The target was a DUF1491 domain-containing protein from Rhodospirillales.

Target sequence: MKTIRIKTEIWIKAHLRVCDRNLLPAVIRRRGDPDAGSILIKLDRLDGTCVILTRCQTVDGEQAWVKAFGELTSLDIDGEAYIAKQIALDPDIWLLEIEDPNAKYEIDGVLI

Starting minibinder sequence: GKELTREEAIKAIKKRYAKRFARIAKLILNNPKYSKEQKIELIKYYYKLKLYLARERIKRVLQ

The predicted pose of the binder on its target:
């Protein structure tokens, strides 16, 4: 039923390589717990807006991604406020930032 | 060939992130919902953030 869980740091490093291959500049803004830390991804549209992705678990126990602001982009300032609140609530969380002005980024996994 | 030198690539990165900082700073300054104190703190925050991001991109050029 469950697949082998990949350590968060390993997933992050692999994902940075995927971003490099797809010519999407990506940066680790904050390191979290390397074993089991949660992940926030900020997709910067470079126009004052962004998309924030957070990892969740489905009812079946599978890993999935959700847009923190639903189907809408958020103002960059509001995205940063959301990030700061999540870090305060969960200090083990990782933050990855990706420059995606043309909305070309495709998350690896299920997007709810 | 037509590839940028390391020095040219670093200069381009610095210019790019300075422009991105200027853009978000302008949005902050033009938003009437923020007080002067809030504008100052937000501009400081984004300056540090854009500087950090530029440094990370420069690291990739330098390897």
């Amino acid at each position: 039923m469950k697949t082998i869980r990949i350590k968060t740091e390993i997933w992050i490093k692999a994902h940075l390589r995927v971003c490099d291959r797809n010519l999407l500049p990506a940066v680790i803004r904050r390191r979290g717990d390397p074993d089991a830390g949660s992940i926030l991804i900020k997709l910067d549209r470079l126009d004052g807006t962004c998309v924030i992705l957070t990892r969740c678990q489905t009812v079946d126990g599978e890993q999935a991604w959700v847009k923190a602001f639903g189907e809408l982009t958020s103002l960059d300032i509001d995205g940063e406020a959301y990030i700061a609140k999540q870090i305060a609530l969960d200090p083990d969380i990782w933050l990855l930032e990706i420059e995606d002005p043309n909305a070309k980024y495709e998350i690896d996994g299920v997007l709810i | 060939g037509k590839e940028l030198t390391r020095e040219e690539a670093i200069k381009a990165i610095k210019k790019r992130y300075a422009k991105r900082f200027a853009r978000i700073a302008k949005l902050i300054l033009n938003n009437p919902k923020y007080s002067k104190e809030q504008k100052i703190e937000l501009i400081k925050y984004y300056y540090k953030l854009k500087l950090y991001l530029a440094r990370e991109r420069i690291k990739r050029v330098l390897q």

All structures and binding changes described here were predicted by a computational model, not observed in experiments.

The first variant had tyrosine in place of binder Arg60, a second-helix residue that formed a salt bridge with target Asp20 and a hydrogen bond to the Ala26 backbone. Predicted binding was much weaker, and no reliable complex was modelled. Tyrosine lacks the positive charge that paired with the aspartate, which may explain the loss.

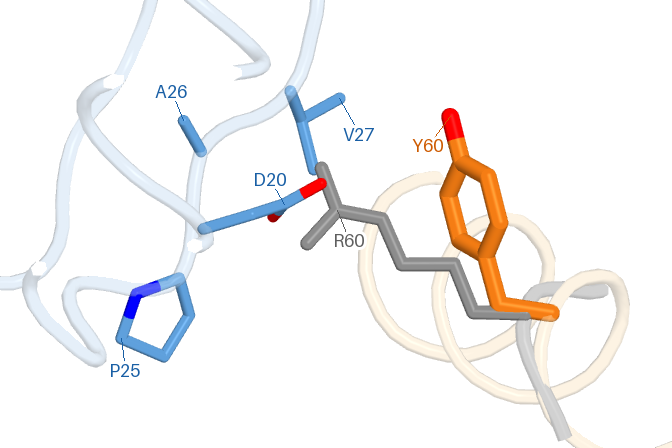
Tyrosine in place of Arg60, overlaid on the parent pose near target Asp20, Pro25, Ala26 and Val27, with the old side chain gray, the new one orange and target residues blue. The close-ups each come from a single predicted structure, whose polar contacts are dashed; the text goes by what most predictions agree on, which may be fewer bonds.

Leucine was next put in place of Tyr17, which hydrogen-bonded from the binder's first helix to target Glu99. The change was computed to be strongly unfavorable. The binding mode became uncertain, perhaps because leucine has no group that can donate to a carboxylate.

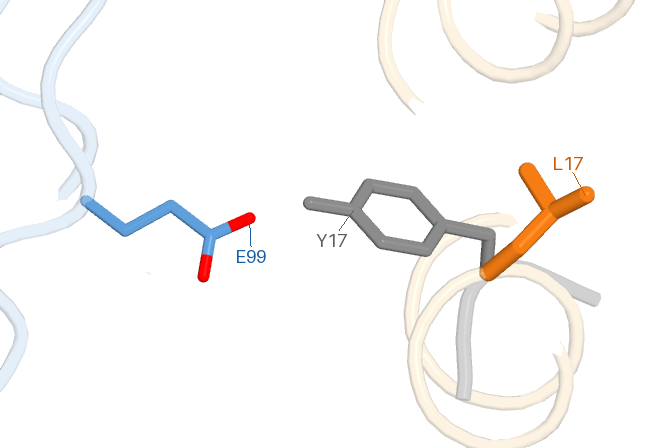
Leucine in place of Tyr17, with target Glu99.

One variant combined glutamine in place of binder Leu27, which grazed target Gly48, with glycine in place of Leu49, which rested against target Arg29. Predicted binding was far weaker, with no dependable placement. Glycine removes a packing surface and tends to destabilize helices, but its effect could not be separated from that of the glutamine.

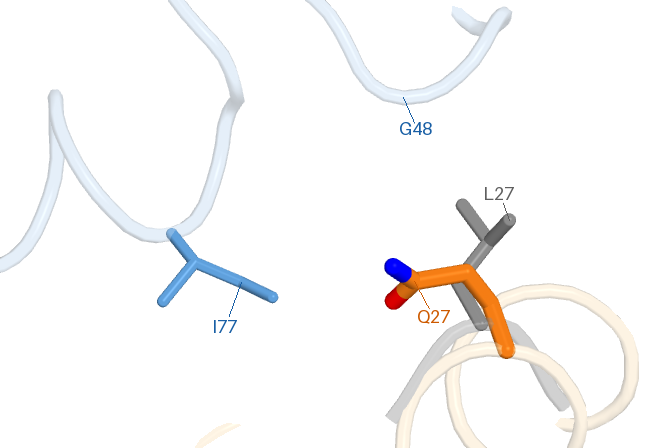
Glutamine in place of Leu27, overlaid on the parent pose near target Gly48 and Ile77.

Glutamine in place of Leu53 was paired with phenylalanine in place of Arg57, both in the binder's second helix. Leu53 had contacted target Val27 and Glu97, while Arg57 lay against Pro25 and formed a salt bridge with Glu99. Together the changes were computed to be highly unfavorable. No trustworthy pose emerged to show whether the added polarity, the lost charge or both mattered.

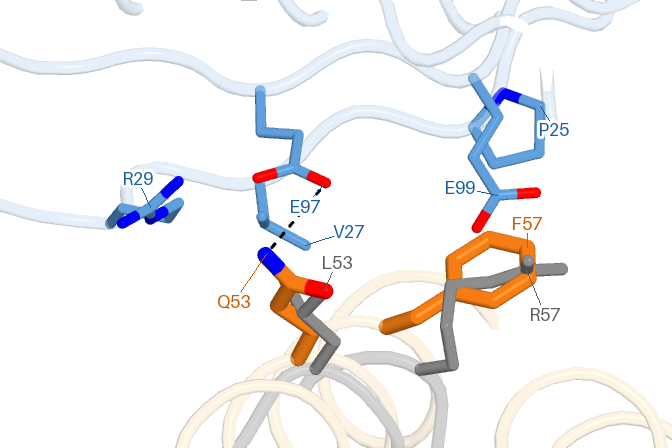
Glutamine in place of Leu53 and phenylalanine in place of Arg57, with target Pro25, Val27, Arg29, Glu97 and Glu99.

Serine alone was then tested in place of binder Arg57, the partner of target Pro25 and Glu99. Predicted binding was much weaker, and the complex could not be modelled with confidence. Serine was probably too short to reach either residue.

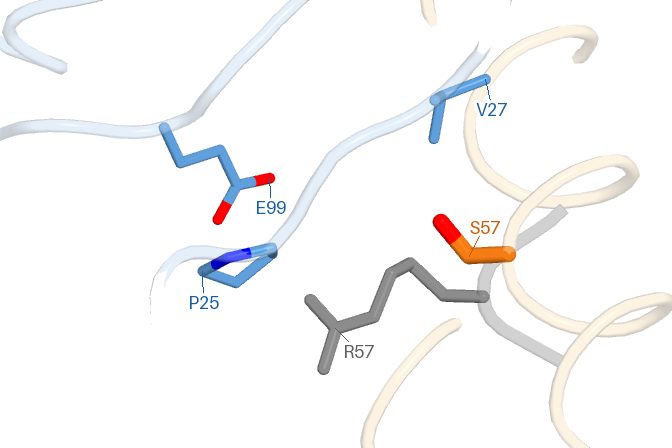
Serine in place of Arg57, with target Pro25, Val27 and Glu99.

Lysine was placed at Leu27, the first-helix binder residue lying just within reach of target Gly48. This was computed to be strongly unfavorable and left the pose uncertain. So faint an original contact did not explain the result; the leucine may have supported the binder's own fold.

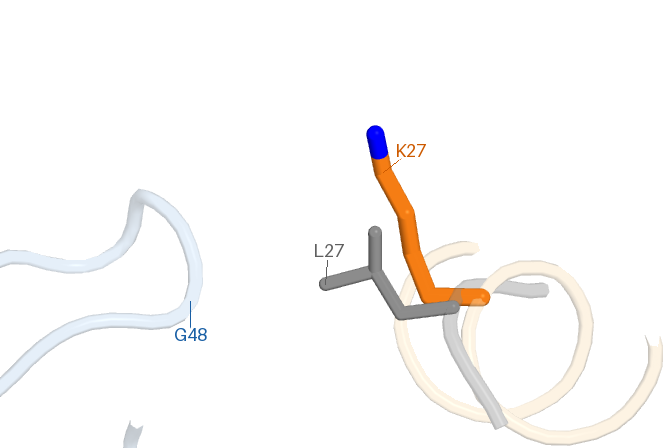
Lysine in place of Leu27, overlaid on the parent pose near target Gly48.

Asparagine was introduced in place of binder Arg20, which lay against target Leu46 and formed a salt bridge with Glu99. Predicted binding was stronger, and this variant became the parent sequence. Asn20 still touched Leu46 and also hydrogen-bonded to its backbone. Binder Arg16 took over the salt bridge and reached Leu46, and Ile24 met target Gly48, although Tyr52 lost its contacts with target Ile28 and Arg29. The shorter side chain may have let the first helix settle against the target loop.

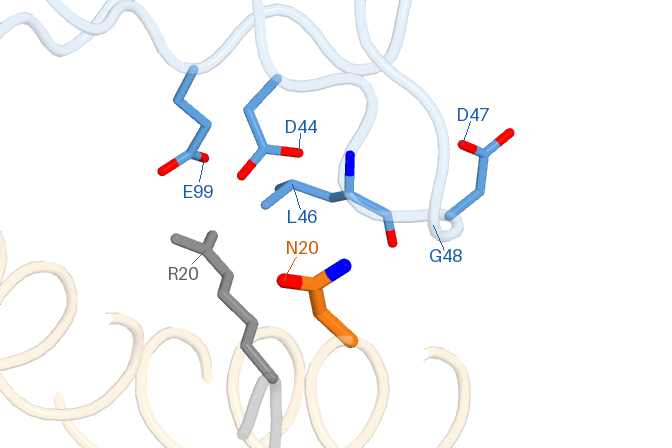
Asparagine in place of Arg20, with target Asp44, Leu46, Asp47, Gly48 and Glu99.

The next variant had valine in place of binder Leu53, which now touched target Glu97, and proline in place of Glu56, which touched target Val27. The pair was computed to be very unfavorable, and no credible complex was obtained. Proline interrupts helical hydrogen bonding and valine is a poor helix former, so either could have disturbed the second helix.

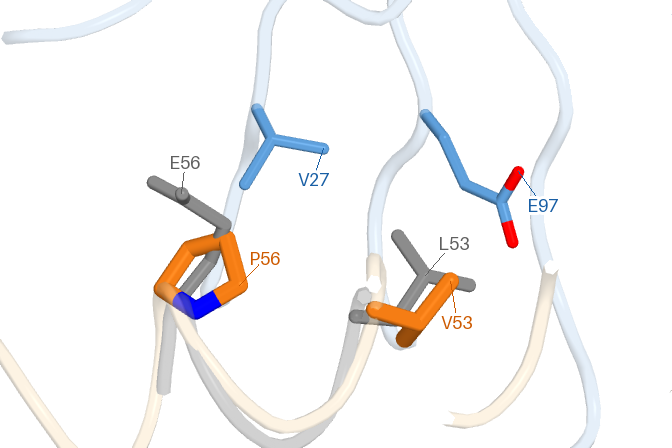
Valine in place of Leu53 and proline in place of Glu56, overlaid on the parent pose near target Val27 and Glu97.

Glutamine was put in place of binder Lys50, which formed a salt bridge with target Asp44 but also sat near the like-charged Lys42. Predicted binding was far weaker. Gln50 made no persistent target contact, and Arg16 and Asn20 lost touch with target Leu46, although Arg23 reached it and Tyr52 and Arg57 gained contacts. The attraction to Asp44 apparently outweighed any repulsion from Lys42.

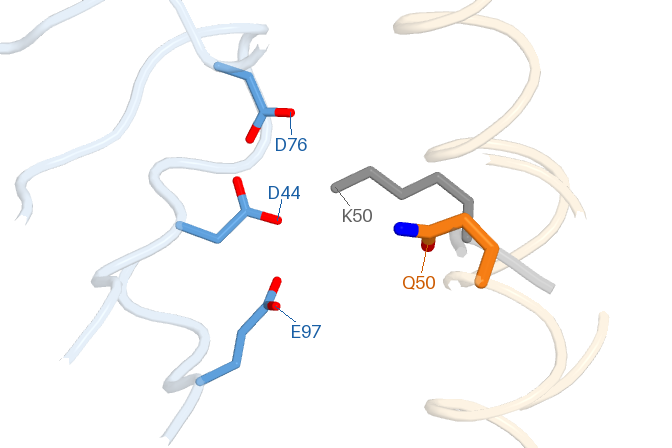
Glutamine in place of Lys50, with target Asp44, Asp76 and Glu97.

Aspartate was tried in place of binder Leu49, which rested on target Arg29. The change was computed to be strongly unfavorable, with no well-defined pose. Although aspartate could in principle pair with arginine, the site seemed to need a nonpolar surface, and nearby target glutamates may have repelled an acid.

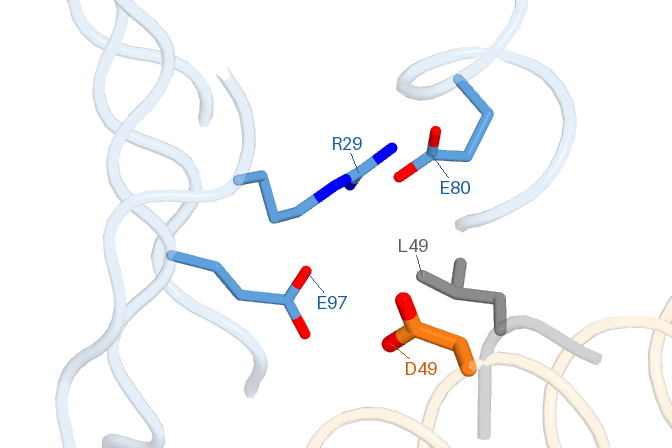
Aspartate in place of Leu49, with target Arg29, Glu80 and Glu97.

Phenylalanine was then tested by itself in place of binder Arg57, which still contacted target Pro25 and Glu99. Predicted binding was essentially unchanged, and the parent sequence was kept. The ring lay across Pro25, Ala26 and Val27, and Arg60 gained a hydrogen bond to the Ala26 backbone, while Arg23, Ile24 and Tyr45 lost contacts. Broader packing probably offset the missing salt bridge, as serine could not have done. This cast suspicion on Gln53 in the earlier pair, though that variant had a different parent.

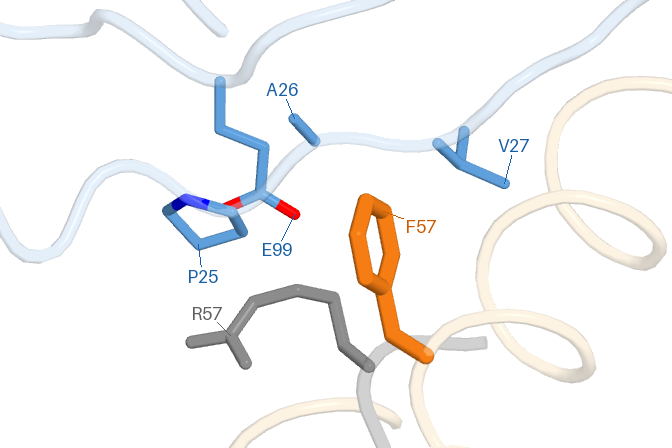
Phenylalanine in place of Arg57, with target Pro25, Ala26, Val27 and Glu99.

Tyrosine was placed at binder Arg16, which touched target Leu46 and formed a salt bridge with Glu99. Predicted binding was weaker. The ring contacted both residues without the charge pairing. Asn20, Arg23 and Ile24 lost contacts with the target's Leu46–Gly48 loop, and new backbone hydrogen bonds from Arg23, Tyr52 and Arg60 apparently did not compensate. Packing alone may have been a poor substitute for a polar bond to Glu99.

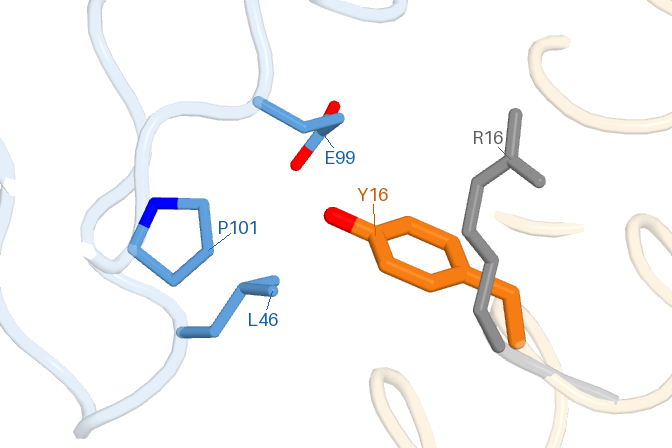
Tyrosine in place of Arg16, with the old binder overlaid on the new pose near target Leu46, Glu99 and Pro101.

Histidine in place of binder Arg16, the partner of target Leu46 and Glu99, was combined with lysine in place of Leu53, which touched Glu97. The combination was computed to be favorable and became the parent sequence. His16 hydrogen-bonded to Glu99, while Lys53 lay along Val27 and formed salt bridges with Asp44, Glu97 and Glu99. Tyr52 regained target Ile28 and Arg29, Asn20 loosened from Leu46, and Arg23 moved its backbone hydrogen bond from Asp47 to Leu46. A long cationic side chain plausibly suited the acidic cluster, but neither change was tested alone.

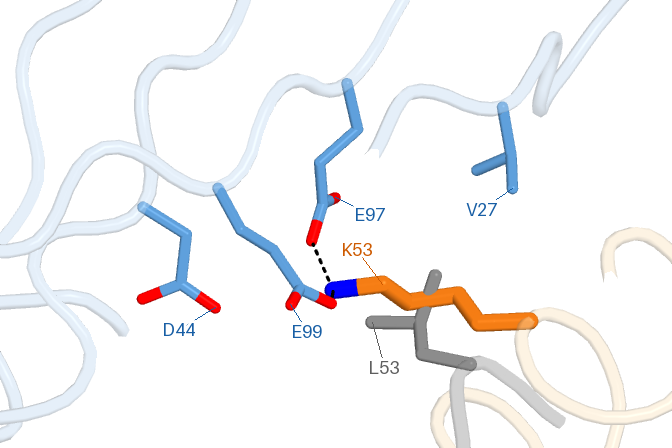
Lysine in place of Leu53, with target Val27, Asp44, Glu97 and Glu99.

Another variant had arginine in place of binder Tyr45, which lay against target Glu80 and hydrogen-bonded to it, and lysine in place of Leu49, the neighbor of target Arg29. Predicted binding was much weaker, and the binder could not be placed reliably. Added positive charge near Arg29, lost nonpolar packing or both could have been responsible.

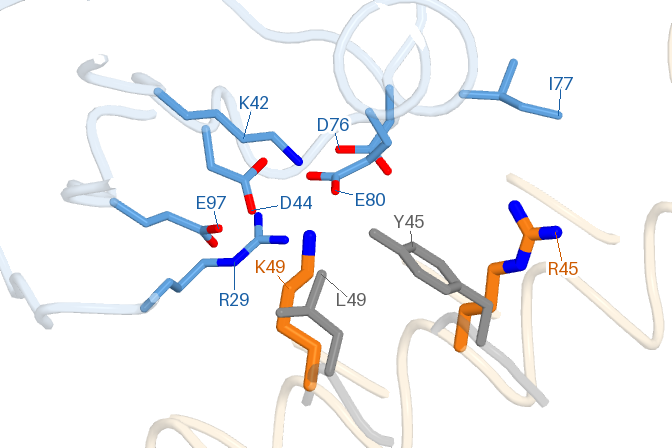
Arginine in place of Tyr45 and lysine in place of Leu49, with target Arg29, Lys42, Asp44, Asp76, Ile77, Glu80 and Glu97.

Leucine was put in place of binder Arg23, which hydrogen-bonded to the backbone of target Leu46. Predicted binding was stronger, and the change was carried into the parent sequence. Leu23 rested against Asp47, and binder Ile28 gained contact with target Ile77. Even beside an aspartate, a compact nonpolar residue may have seated the helix better than a long, flexible arginine.

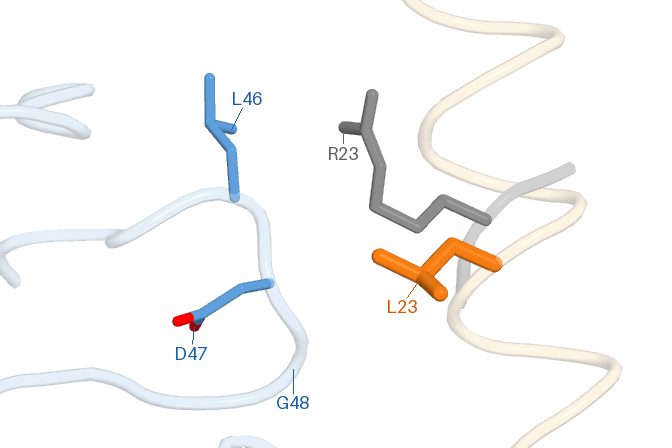
Leucine in place of Arg23, with target Leu46, Asp47 and Gly48.

Aspartate was introduced in place of Pro32, a binder loop residue with no lasting target contact. The change was computed to be neutral and was not retained. Asp32 likewise stayed clear of the target, consistent with a position outside the interface.

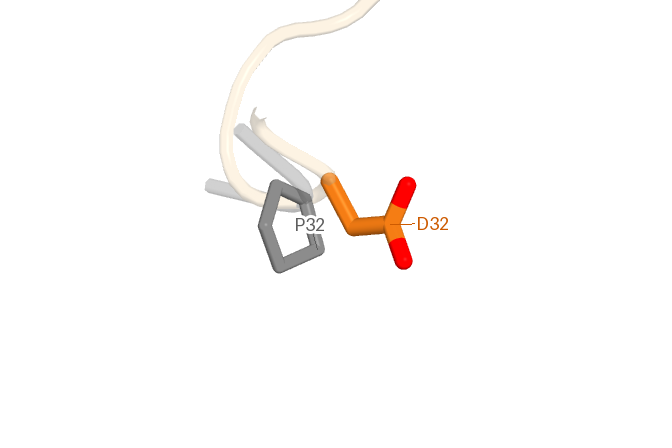
Aspartate in place of Pro32, with no target residue close enough to be drawn.

Phenylalanine was tested in place of binder Tyr45, which now hydrogen-bonded to target Arg29 and Glu80 and lay against the latter. Predicted binding was about the same, so tyrosine stayed. Phe45 lost the hydrogen bonds but kept the packing, suggesting that the hydroxyl contributed little.

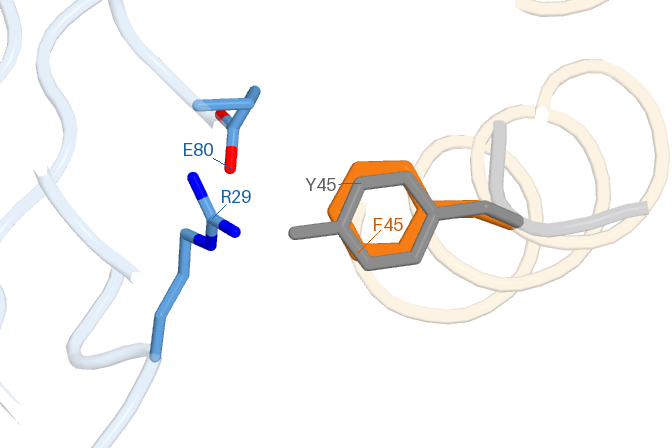
Phenylalanine in place of Tyr45, with target Arg29 and Glu80.

Glutamate in place of binder Asn20 was paired with arginine in place of Leu27. Asn20 had only brushed target Asp44 and Leu46, and Leu27 had brushed Asp47 and Gly48. The pair was computed to be strongly unfavorable. Glu20 contacted Leu46, Arg27 contacted Asp47 and Gly48, and Lys53 and Arg57 reached Val27. However, the contacts made by Leu23 and Ile28 disappeared, as did a hydrogen bond from Tyr46 to the target Asp76 backbone. Either an acid near Asp44 or the loss of Leu27 could have unsettled the interface.

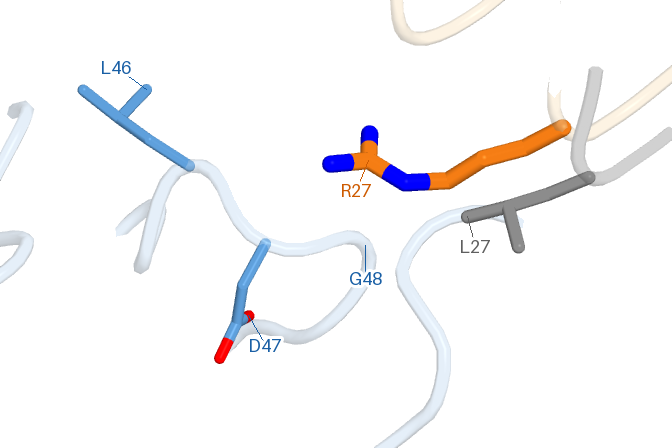
Arginine in place of Leu27, with target Leu46, Asp47 and Gly48.

Isoleucine was placed at binder Leu23, which rested against target Asp47. Predicted binding was little changed, and leucine was kept. Ile23 made the same contact, though binder Ile28 no longer touched target Ile77. The position seemed to accept either aliphatic shape.

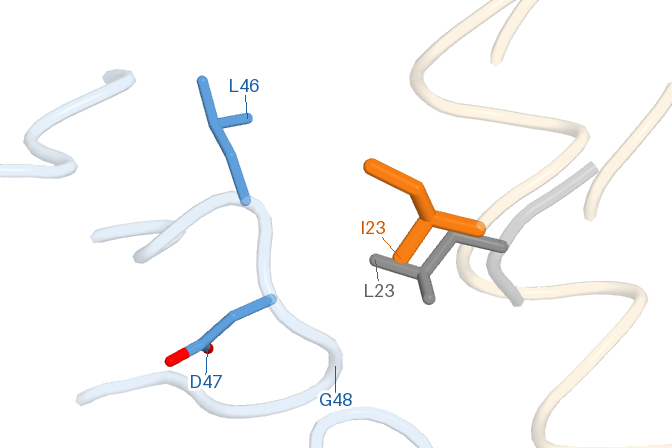
Isoleucine in place of Leu23, with target Leu46, Asp47 and Gly48.

The best design carried His16, Asn20, Leu23 and Lys53. Its interface was modelled with confidence, and its predicted binding was much stronger than that of the starting minibinder.

Final sequence: GKELTREEAIKAIKKHYAKNFALIAKLILNNPKYSKEQKIELIKYYYKLKLYKARERIKRVLQ

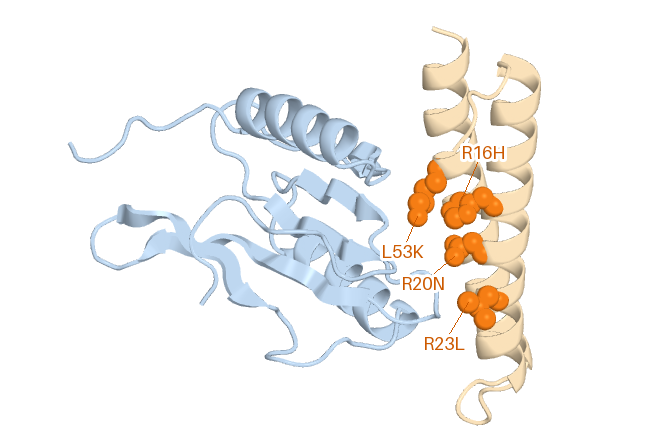
The final complex, with the target pale blue, the binder pale orange and side chains that differ from the start shown as orange spheres.

Overall, the predictions favored a second helix that presented positive charge to the target's acidic residues: Lys50 to Asp44, Arg60 to Asp20, and Lys53, introduced together with His16, to Asp44, Glu97 and Glu99. That helix also supplied packing, with Leu49 against target Arg29, either aromatic residue tested at position 45 against Glu80, and a large side chain, arginine or phenylalanine, at position 57 against Pro25. Binder Tyr34, Tyr46 and Tyr52 were never varied, but contacted target Ile77, the Asp76–Glu80 helix and the Val27–Arg29 strand, respectively.

In the first helix, the predictions favored hydrogen-bond donors to target Glu99 at positions 16 and 17. Beside the Leu46–Gly48 loop, they preferred asparagine to arginine at position 20, an aliphatic residue at 23 and the original leucine at 27. They argued against neutralizing Lys50 or Arg60, shrinking residue 57 to serine, putting tyrosine at 16 or leucine at 17, and placing charge at 27 or 49. Glycine and proline in the second helix also appeared best avoided, although each was tested only alongside another change.